Designing a minibinder against UPF0102 protein Selsp_0892

The site on Selsp_0892, a UPF0102 protein from Selenomonadaceae, posed a problem of mixed chemistry. Aromatic and aliphatic side chains lay among charged residues and loops with exposed backbone, so a binder had to cover greasy surface without stranding polar groups away from water. None of the binders described here was made or assayed, and all structures and effects on binding are predictions.

Target sequence: MTTKSFGDRGEDLAAQYLEKRGCRILERQFRAKTGEIDIIAEDRGALLFIEVKTRRPTRFGAPAQAVGYTKQRRIFRTALLYMQKRAIGERFCRFDVLEVLVMGGSYTVNHYENAFEFDGL

Starting binder, 66 residues: MTPEERARRRFQRMFTSVNNGARAVRESRGLSEAEKRRMLREALRPFPDILDDAEADELIDILLEL

Computed backbone of the complex, before any changes:
Amino acid sequence: MTTKSFGDRGEDLAAQYLEKRGCRILERQFRAKTGEIDIIAEDRGALLFIEVKTRRPTRFGAPAQAVGYTKQRRIFRTALLYMQKRAIGERFCRFDVLEVLVMGGSYTVNHYENAFEFDGL
Amino acid sequence: MTPEERARRRFQRMFTSVNNGARAVRESRGLSEAEKRRMLREALRPFPDILDDAEADELIDILLEL
């Protein structure tokens, strides 16, 4: 096993999942004063800001945990700073959650598109 | 249109408005800090439920540092 944390391994799997689906990874672990974004990717012109949640299933099939309201706002601000720092103009932007469930020698990725646009926004 | 789609479109408009406003402010010359702050606050005005006043002020402070 590498020295990578459980979460870092999940992030690697999430990146592989995205690449297999035709996404281009632009950056990983982007950090700014406002927070951190795990993966920033491009999919057919859309800019994807992705939160990766890595966990072991305790009840397989249980609903995925939503990203909390406070963290959604931190990621929003951090994505804006990313776009400013990279001089990115108007783009369709999407905020997704990838849940990586690690089960022994296998894993499952659950992709929740537009995960930040509900409840309280 | 579903409520979820309506919320998503509103969120996207907010994000686009702030990004465009921030770029315009950063590219400007001759504006005072008060004027720049006012412009960024105007970009956020239609979306008070996404950021509270303190969060908006913090974001504006950071955007002006770029």

In the starting model, the binder's first helix laid Phe11 and Phe15 against target Phe76 and Phe95, and placed Asn19 beside target Gln84. Its third helix met target Leu80, Leu81 and nearby basic residues. A script chose the replacements, applying each round's changes to the incumbent, the best design so far.

Round 1 tried T16Y and N19W, and predicted binding was reduced. Binder Thr16 had rested on target Glu90, while binder Asn19 had touched target Met83 and hydrogen-bonded to target Gln84 and the Ile88 backbone. The variant could not be placed reliably, so its contacts were unknown. The large rings may have crowded a spot fitted to small polar groups. The starting design remained the incumbent.

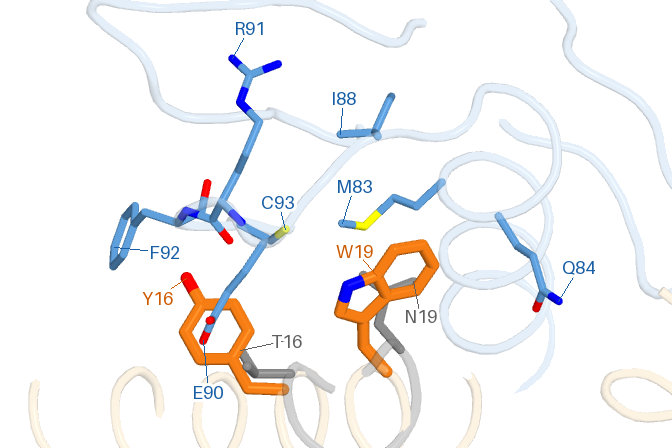
N19W and T16Y near target Met83, Gln84, Ile88 and Glu90, with old side chains gray, new ones orange and target residues blue. In every panel, a dashed line is a polar contact in that particular model; the text counts only contacts that most of the models share.

Round 2 combined N19L with A22G, which was predicted to destabilize the complex greatly. Binder Asn19 and Ala22 had both contacted target Gln84, and again no trustworthy arrangement emerged. Leucine is close to asparagine in size but cannot make side-chain hydrogen bonds, and glycine tends to loosen a helix. Either could have caused the loss, and neither was kept.

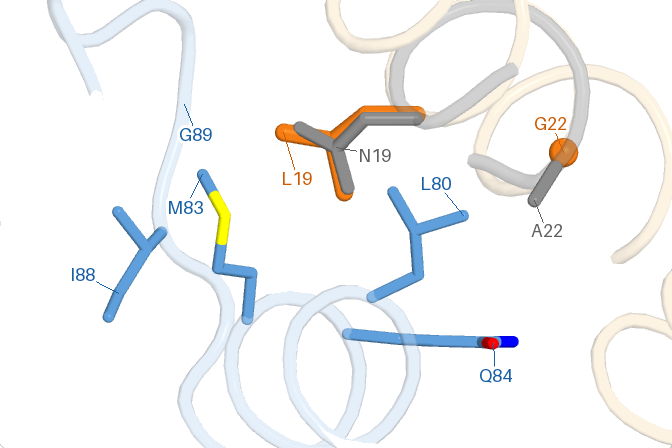
N19L and A22G beside target Leu80, Met83, Gln84 and Ile88.

Round 3 introduced R23H and F47V, and predicted binding was much stronger. Binder Arg23 had only grazed the target, whereas His23 settled against target Gln84 and Ala87 and hydrogen-bonded to Gln84 and the Ile88 backbone. In the binder's loop, Phe47 had made no lasting contact, and Val47 brushed target Phe76. Binder Asn19 also gained a hydrogen bond to the backbone of target Gly89. The compact imidazole plausibly suited this polar spot better than a long, flexible arginine, although the replacements were not tested separately. This design became the incumbent.

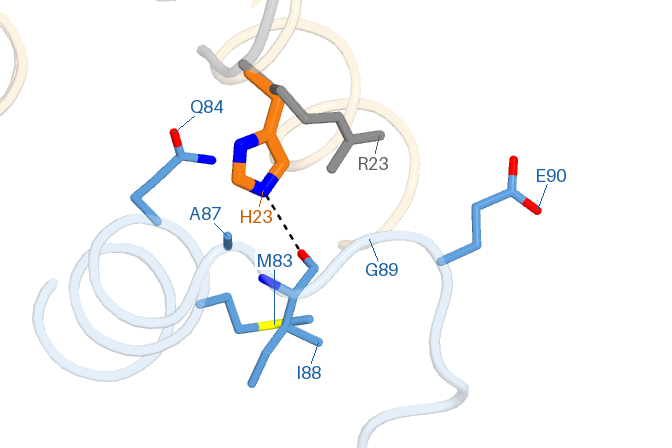
R23H among target Gln84, Ala87, Ile88 and Gly89.

Round 4 tried T16N and D49Y, and predicted binding improved. Binder Asn16 kept the threonine's contact with target Glu90 and added a hydrogen bond to the backbone of target Arg91. Binder Tyr49 preserved the aspartate's main-chain hydrogen bond to target Tyr69 and also leaned on target Phe118. Either addition may have outweighed the contacts that binder Arg10 and Phe11 lost with target Leu121. Both replacements were carried forward in the new incumbent.

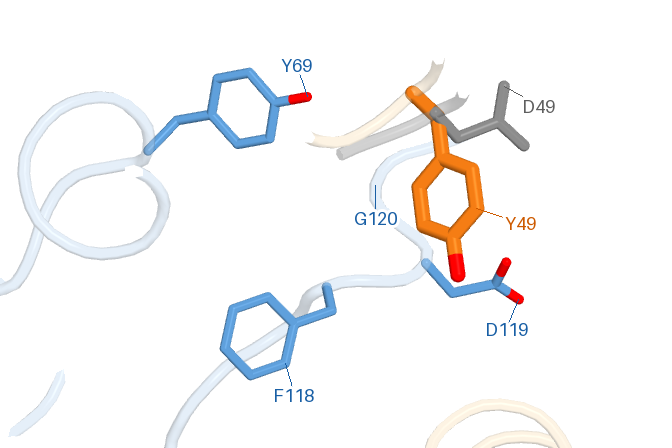
D49Y near target Tyr69, Phe118 and Asp119.

Round 5 paired F15D with Y49R, and predicted binding was far weaker. Binder Phe15 had nestled among target Phe76, Ala79, Met83 and Cys93, and binder Tyr49 had lain against target Phe118. No dependable model of the new complex was obtained. Burying a carboxylate among nonpolar groups is costly, which made Asp15 the likelier cause, though Arg49 could have contributed. The pair was discarded.

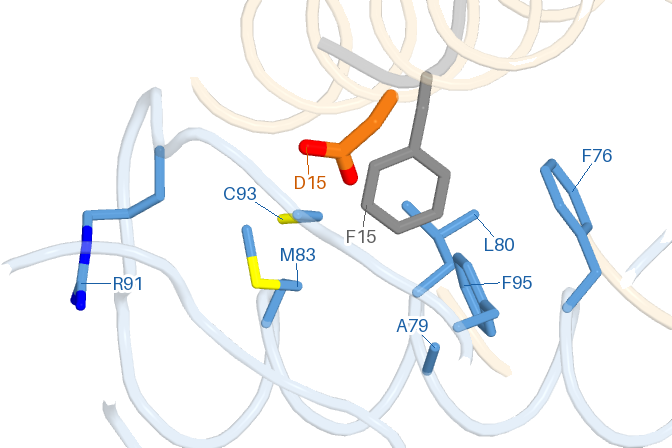
F15D, with the variant laid onto the earlier design's pose, among target Phe76, Ala79, Met83 and Cys93.

Round 6 made F11K and E65W, a pair predicted to destabilize the complex. Binder Phe11 had sat among target Phe76, Phe95 and Phe118, and Lys11 exchanged that packing for a hydrogen bond to the backbone of target Phe116. Binder Glu65 had formed a salt bridge with target Lys33, whereas Trp65 found no consistent partner. The lost aromatic packing, the lost charge pair or both could explain the result. The incumbent stood.

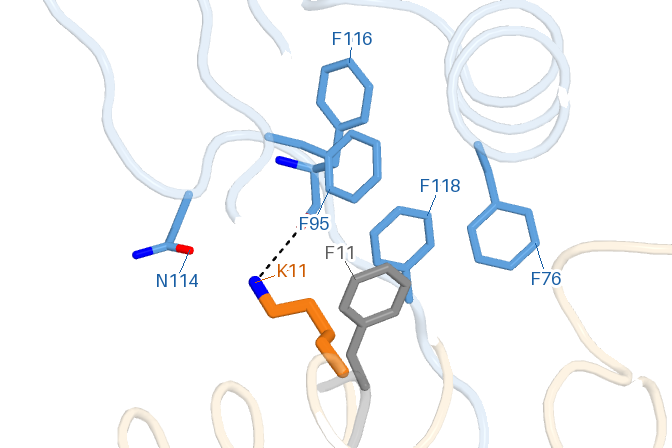
F11K beside target Phe76, Phe95, Phe116 and Phe118.

Round 7 tested N20H with E65Q, and predicted binding was essentially unchanged. Binder His20 gave up the hydrogen bond that Asn20 had made to target Glu90, and binder Gln65 only skimmed target Lys33 where there had been a salt bridge. These polar links seemed dispensable, perhaps because water could replace them, which pointed toward Lys11 as the trouble in round 6. The incumbent was retained.

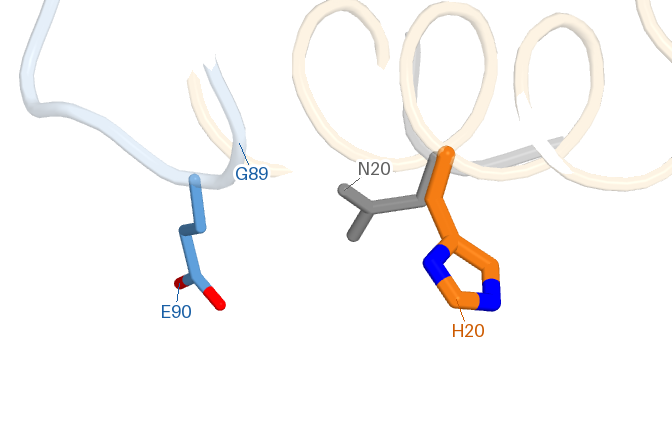
N20H next to target Gly89 and Glu90.

Round 8 brought F11V and D52A, leaving predicted binding about the same. Binder Val11 still reached target Phe118 but no longer Phe76 or Phe95, and binder Ala52 lost the aspartate's salt bridge to target Arg73. New contacts may have compensated, including a hydrogen bond from binder Gln12 to the backbone of target Arg91. A smaller nonpolar residue thus appeared tolerable at position 11, but the variant was not adopted.

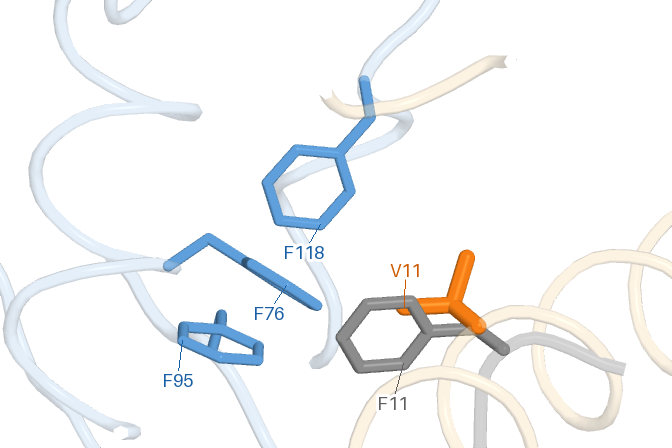
F11V facing target Phe76, Phe95 and Phe118.

Round 9 tried N19F and H23Y, and predicted binding was sharply reduced. Binder Phe19 lay against target Leu80, Met83, Gly89 and Glu90 but made none of the asparagine's hydrogen bonds. Binder Tyr23 also lacked its predecessor's hydrogen bonds and scarcely reached target Ile88. Nonpolar contact was apparently a poor substitute for the polar network around target Gln84 and the following loop. Neither replacement was kept.

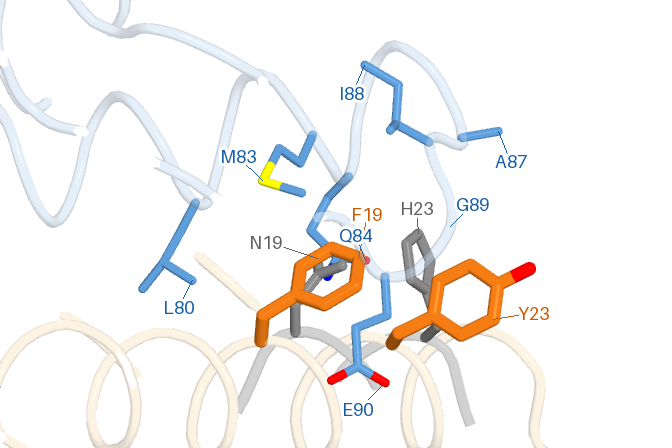
N19F and H23Y near target Met83, Gln84, Ile88 and Gly89.

Round 10 combined F11V with A22M, and predicted binding was much weaker. Binder Val11 again touched only target Phe118. Binder Ala22 had hardly met target Gln84, whereas Met22 pressed on target Leu80 and Gln84, and binder His23 lost its hydrogen bond to that glutamine. Since F11V had been tolerated in round 8, the likely cause was methionine intruding on the polar network. The incumbent stayed.

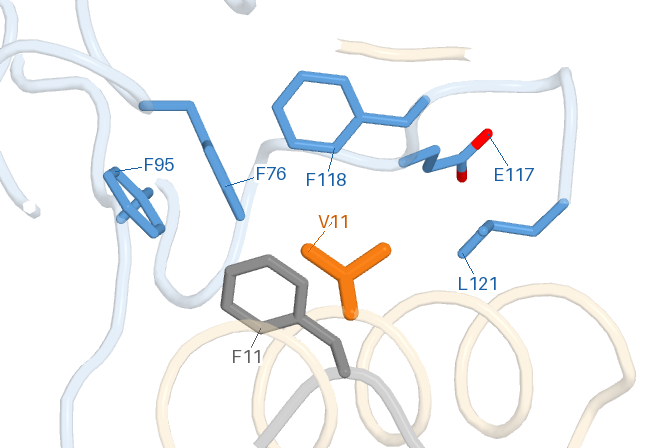
F11V with target Phe76, Phe95, Phe118 and Leu121.

Round 11 introduced R10H and Y49E, with no appreciable change in predicted binding. Binder His10 lost the arginine's salt bridge to target Asp119. Binder Glu49 kept the main-chain hydrogen bond to target Tyr69 but not the packing against target Phe118. This suggested that the tyrosine ring was not essential, and that Asn16 might have mattered more in round 4. The variant was set aside.

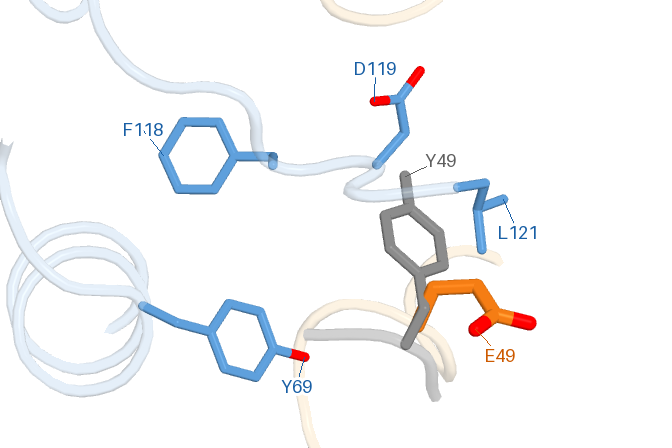
Y49E near target Tyr69, Phe118 and Asp119.

Round 12 made N19V and I50M, which were predicted to destabilize the complex severely. Binder Val19 retained contact with target Leu80 and Met83 and a main-chain bond to Gln84, but the amide's bonds to target Gln84, Ile88 and Gly89 were gone. Binder Met50 still met target Phe76 and Phe118, yet lacked the main-chain hydrogen bond from Ile50 to target Arg73. With packing largely preserved, the missing hydrogen bonds offered the simplest explanation. Both replacements were dropped.

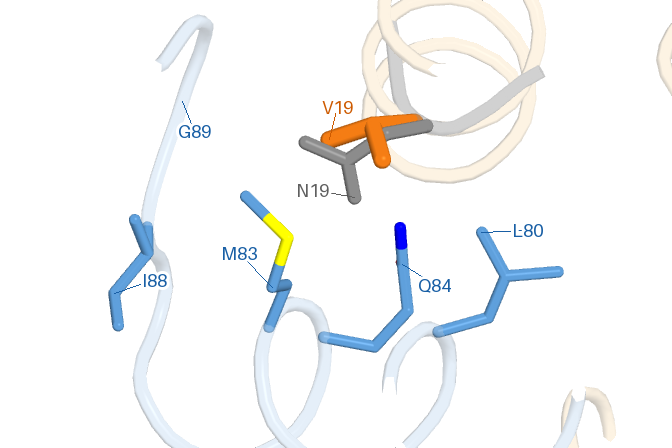
N19V among target Leu80, Met83, Gln84, Ile88 and Gly89.

Round 13 tested L51P and L59H, and predicted binding was weaker. Binder Leu51 had rested on target Arg77, while Pro51 merely brushed target Arg73. Binder His59 kept the leucine's contact with target Leu81 and added packing and a hydrogen bond with target Arg77. These exchanges did not clearly explain the decline, though proline may have strained the binder's loop. The incumbent held.

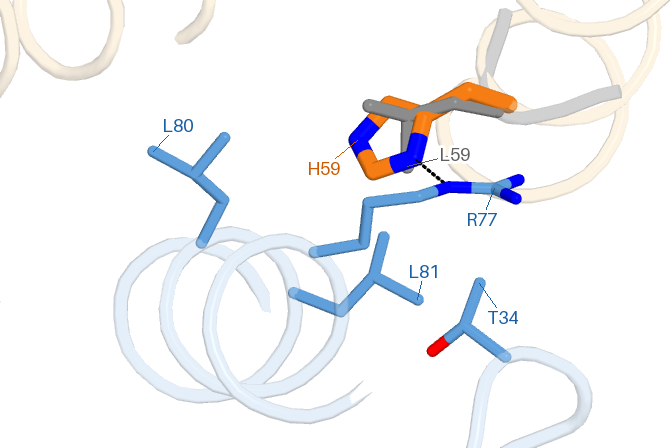
L59H beside target Arg77, Leu80 and Leu81.

Round 14 paired L59Q with I62Q, and predicted binding stayed about level. Binder Gln59 left target Leu81 and hydrogen-bonded to the side chain and backbone of target Arg77. Binder Gln62 lay against target Lys33 and Leu81, as the isoleucine had. This part of the third helix seemed able to trade nonpolar contact for polar bonds, but the incumbent was not displaced.

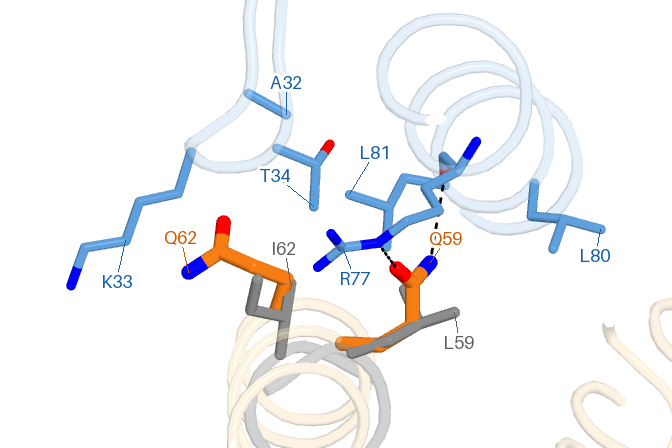
L59Q and I62Q near target Lys33, Arg77 and Leu81.

Round 15 tried F11Y and N20H, which reduced predicted binding. Binder Tyr11 kept the phenylalanine's aromatic neighbours and added target Phe116. Binder His20 lacked the asparagine's hydrogen bond to target Glu90, and binder His23 lost its bond to target Gln84. Because N20H had been tolerated in round 7, suspicion fell on the tyrosine hydroxyl, which may have been costly to bury among nonpolar rings. The pair was not kept.

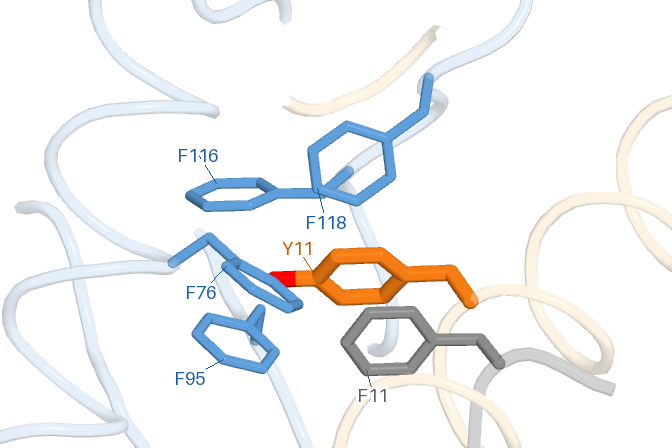
F11Y among target Phe76, Phe95, Phe116 and Phe118.

Round 16 combined F11Y with I50L and was predicted to destabilize the complex. Binder Tyr11 met the same target rings as Phe11. Binder Leu50 held on to target Phe76 but lost both the contact with target Phe118 and the main-chain bond to target Arg73. The hydroxyl at 11 and the altered branching at 50 were both plausible causes. The incumbent remained.

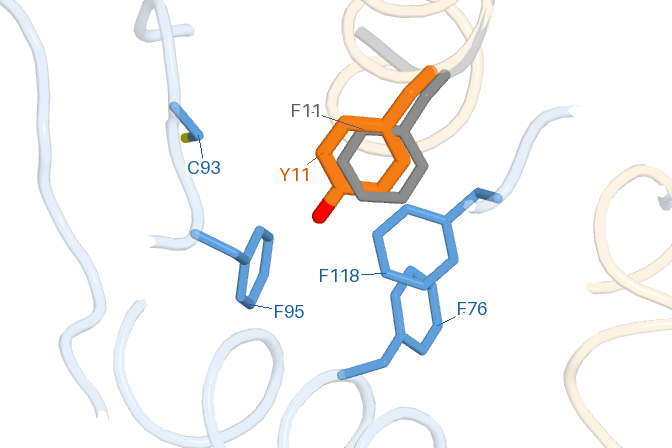
F11Y beside target Phe76, Cys93, Phe95 and Phe118.

Round 17 introduced R8N and I50T, and predicted binding was greatly reduced. Binder Arg8 had touched target Asn114, whereas Asn8 met target Phe92 and hydrogen-bonded to the Cys93 backbone. Binder Thr50 touched target Arg73 without the former hydrogen bond and left target Phe76 and Phe118. The whole binder shifted, its Gln12 losing target Phe92 and Cys93 and its Phe15 losing target Phe76. A small polar residue at 50 may have released the loop, or Asn8 may have displaced Gln12. Neither replacement was kept.

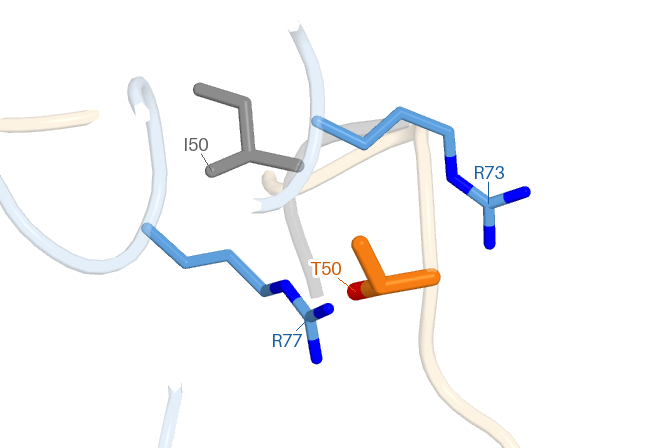
I50T, with the old binder laid onto the new pose, near target Arg73 and Arg77.

The best design overall was the incumbent from round 4, carrying T16N, R23H, F47V and D49Y. Its predicted binding was far stronger than that of the starting design, and its interface was modelled with confidence.

Final binder: MTPEERARRRFQRMFNSVNNGAHAVRESRGLSEAEKRRMLREALRPVPYILDDAEADELIDILLEL

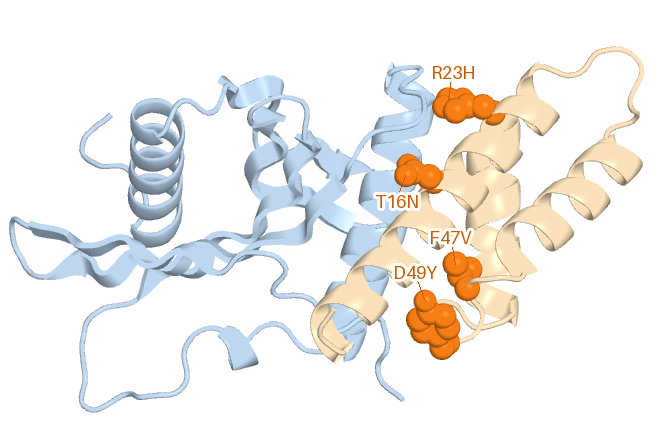
The whole final complex, with the target pale blue, the binder pale orange and side chains that differ from the start as orange spheres.

The predictions favored a nonpolar core beside a closely fitted polar network, although paired replacements left each position's role an inference. In the core, binder Phe15 covered target Phe76, Ala79, Met83 and Cys93, while binder Ile50 spanned target Phe76 and Phe118 and, unlike its substitutes, bonded through its backbone to target Arg73. Binder position 11 suited a purely nonpolar side chain, phenylalanine or valine. Around target Gln84 and the backbone from Ile88 to Arg91, the models preferred compact hydrogen-bonding residues, namely binder Asn16, Asn19 and His23, with a small alanine at 22.

Binder positions 10, 20, 49, 52, 59, 62 and 65 each accepted an alternative with little predicted cost. The predictions argued against charge at binder positions 11 and 15, tyrosine at 11, glycine or methionine at 22, and disturbing the loop at 50 and 51. Most consistently, they disfavored designs that gave up the amide of binder Asn19 for a hydrophobic side chain.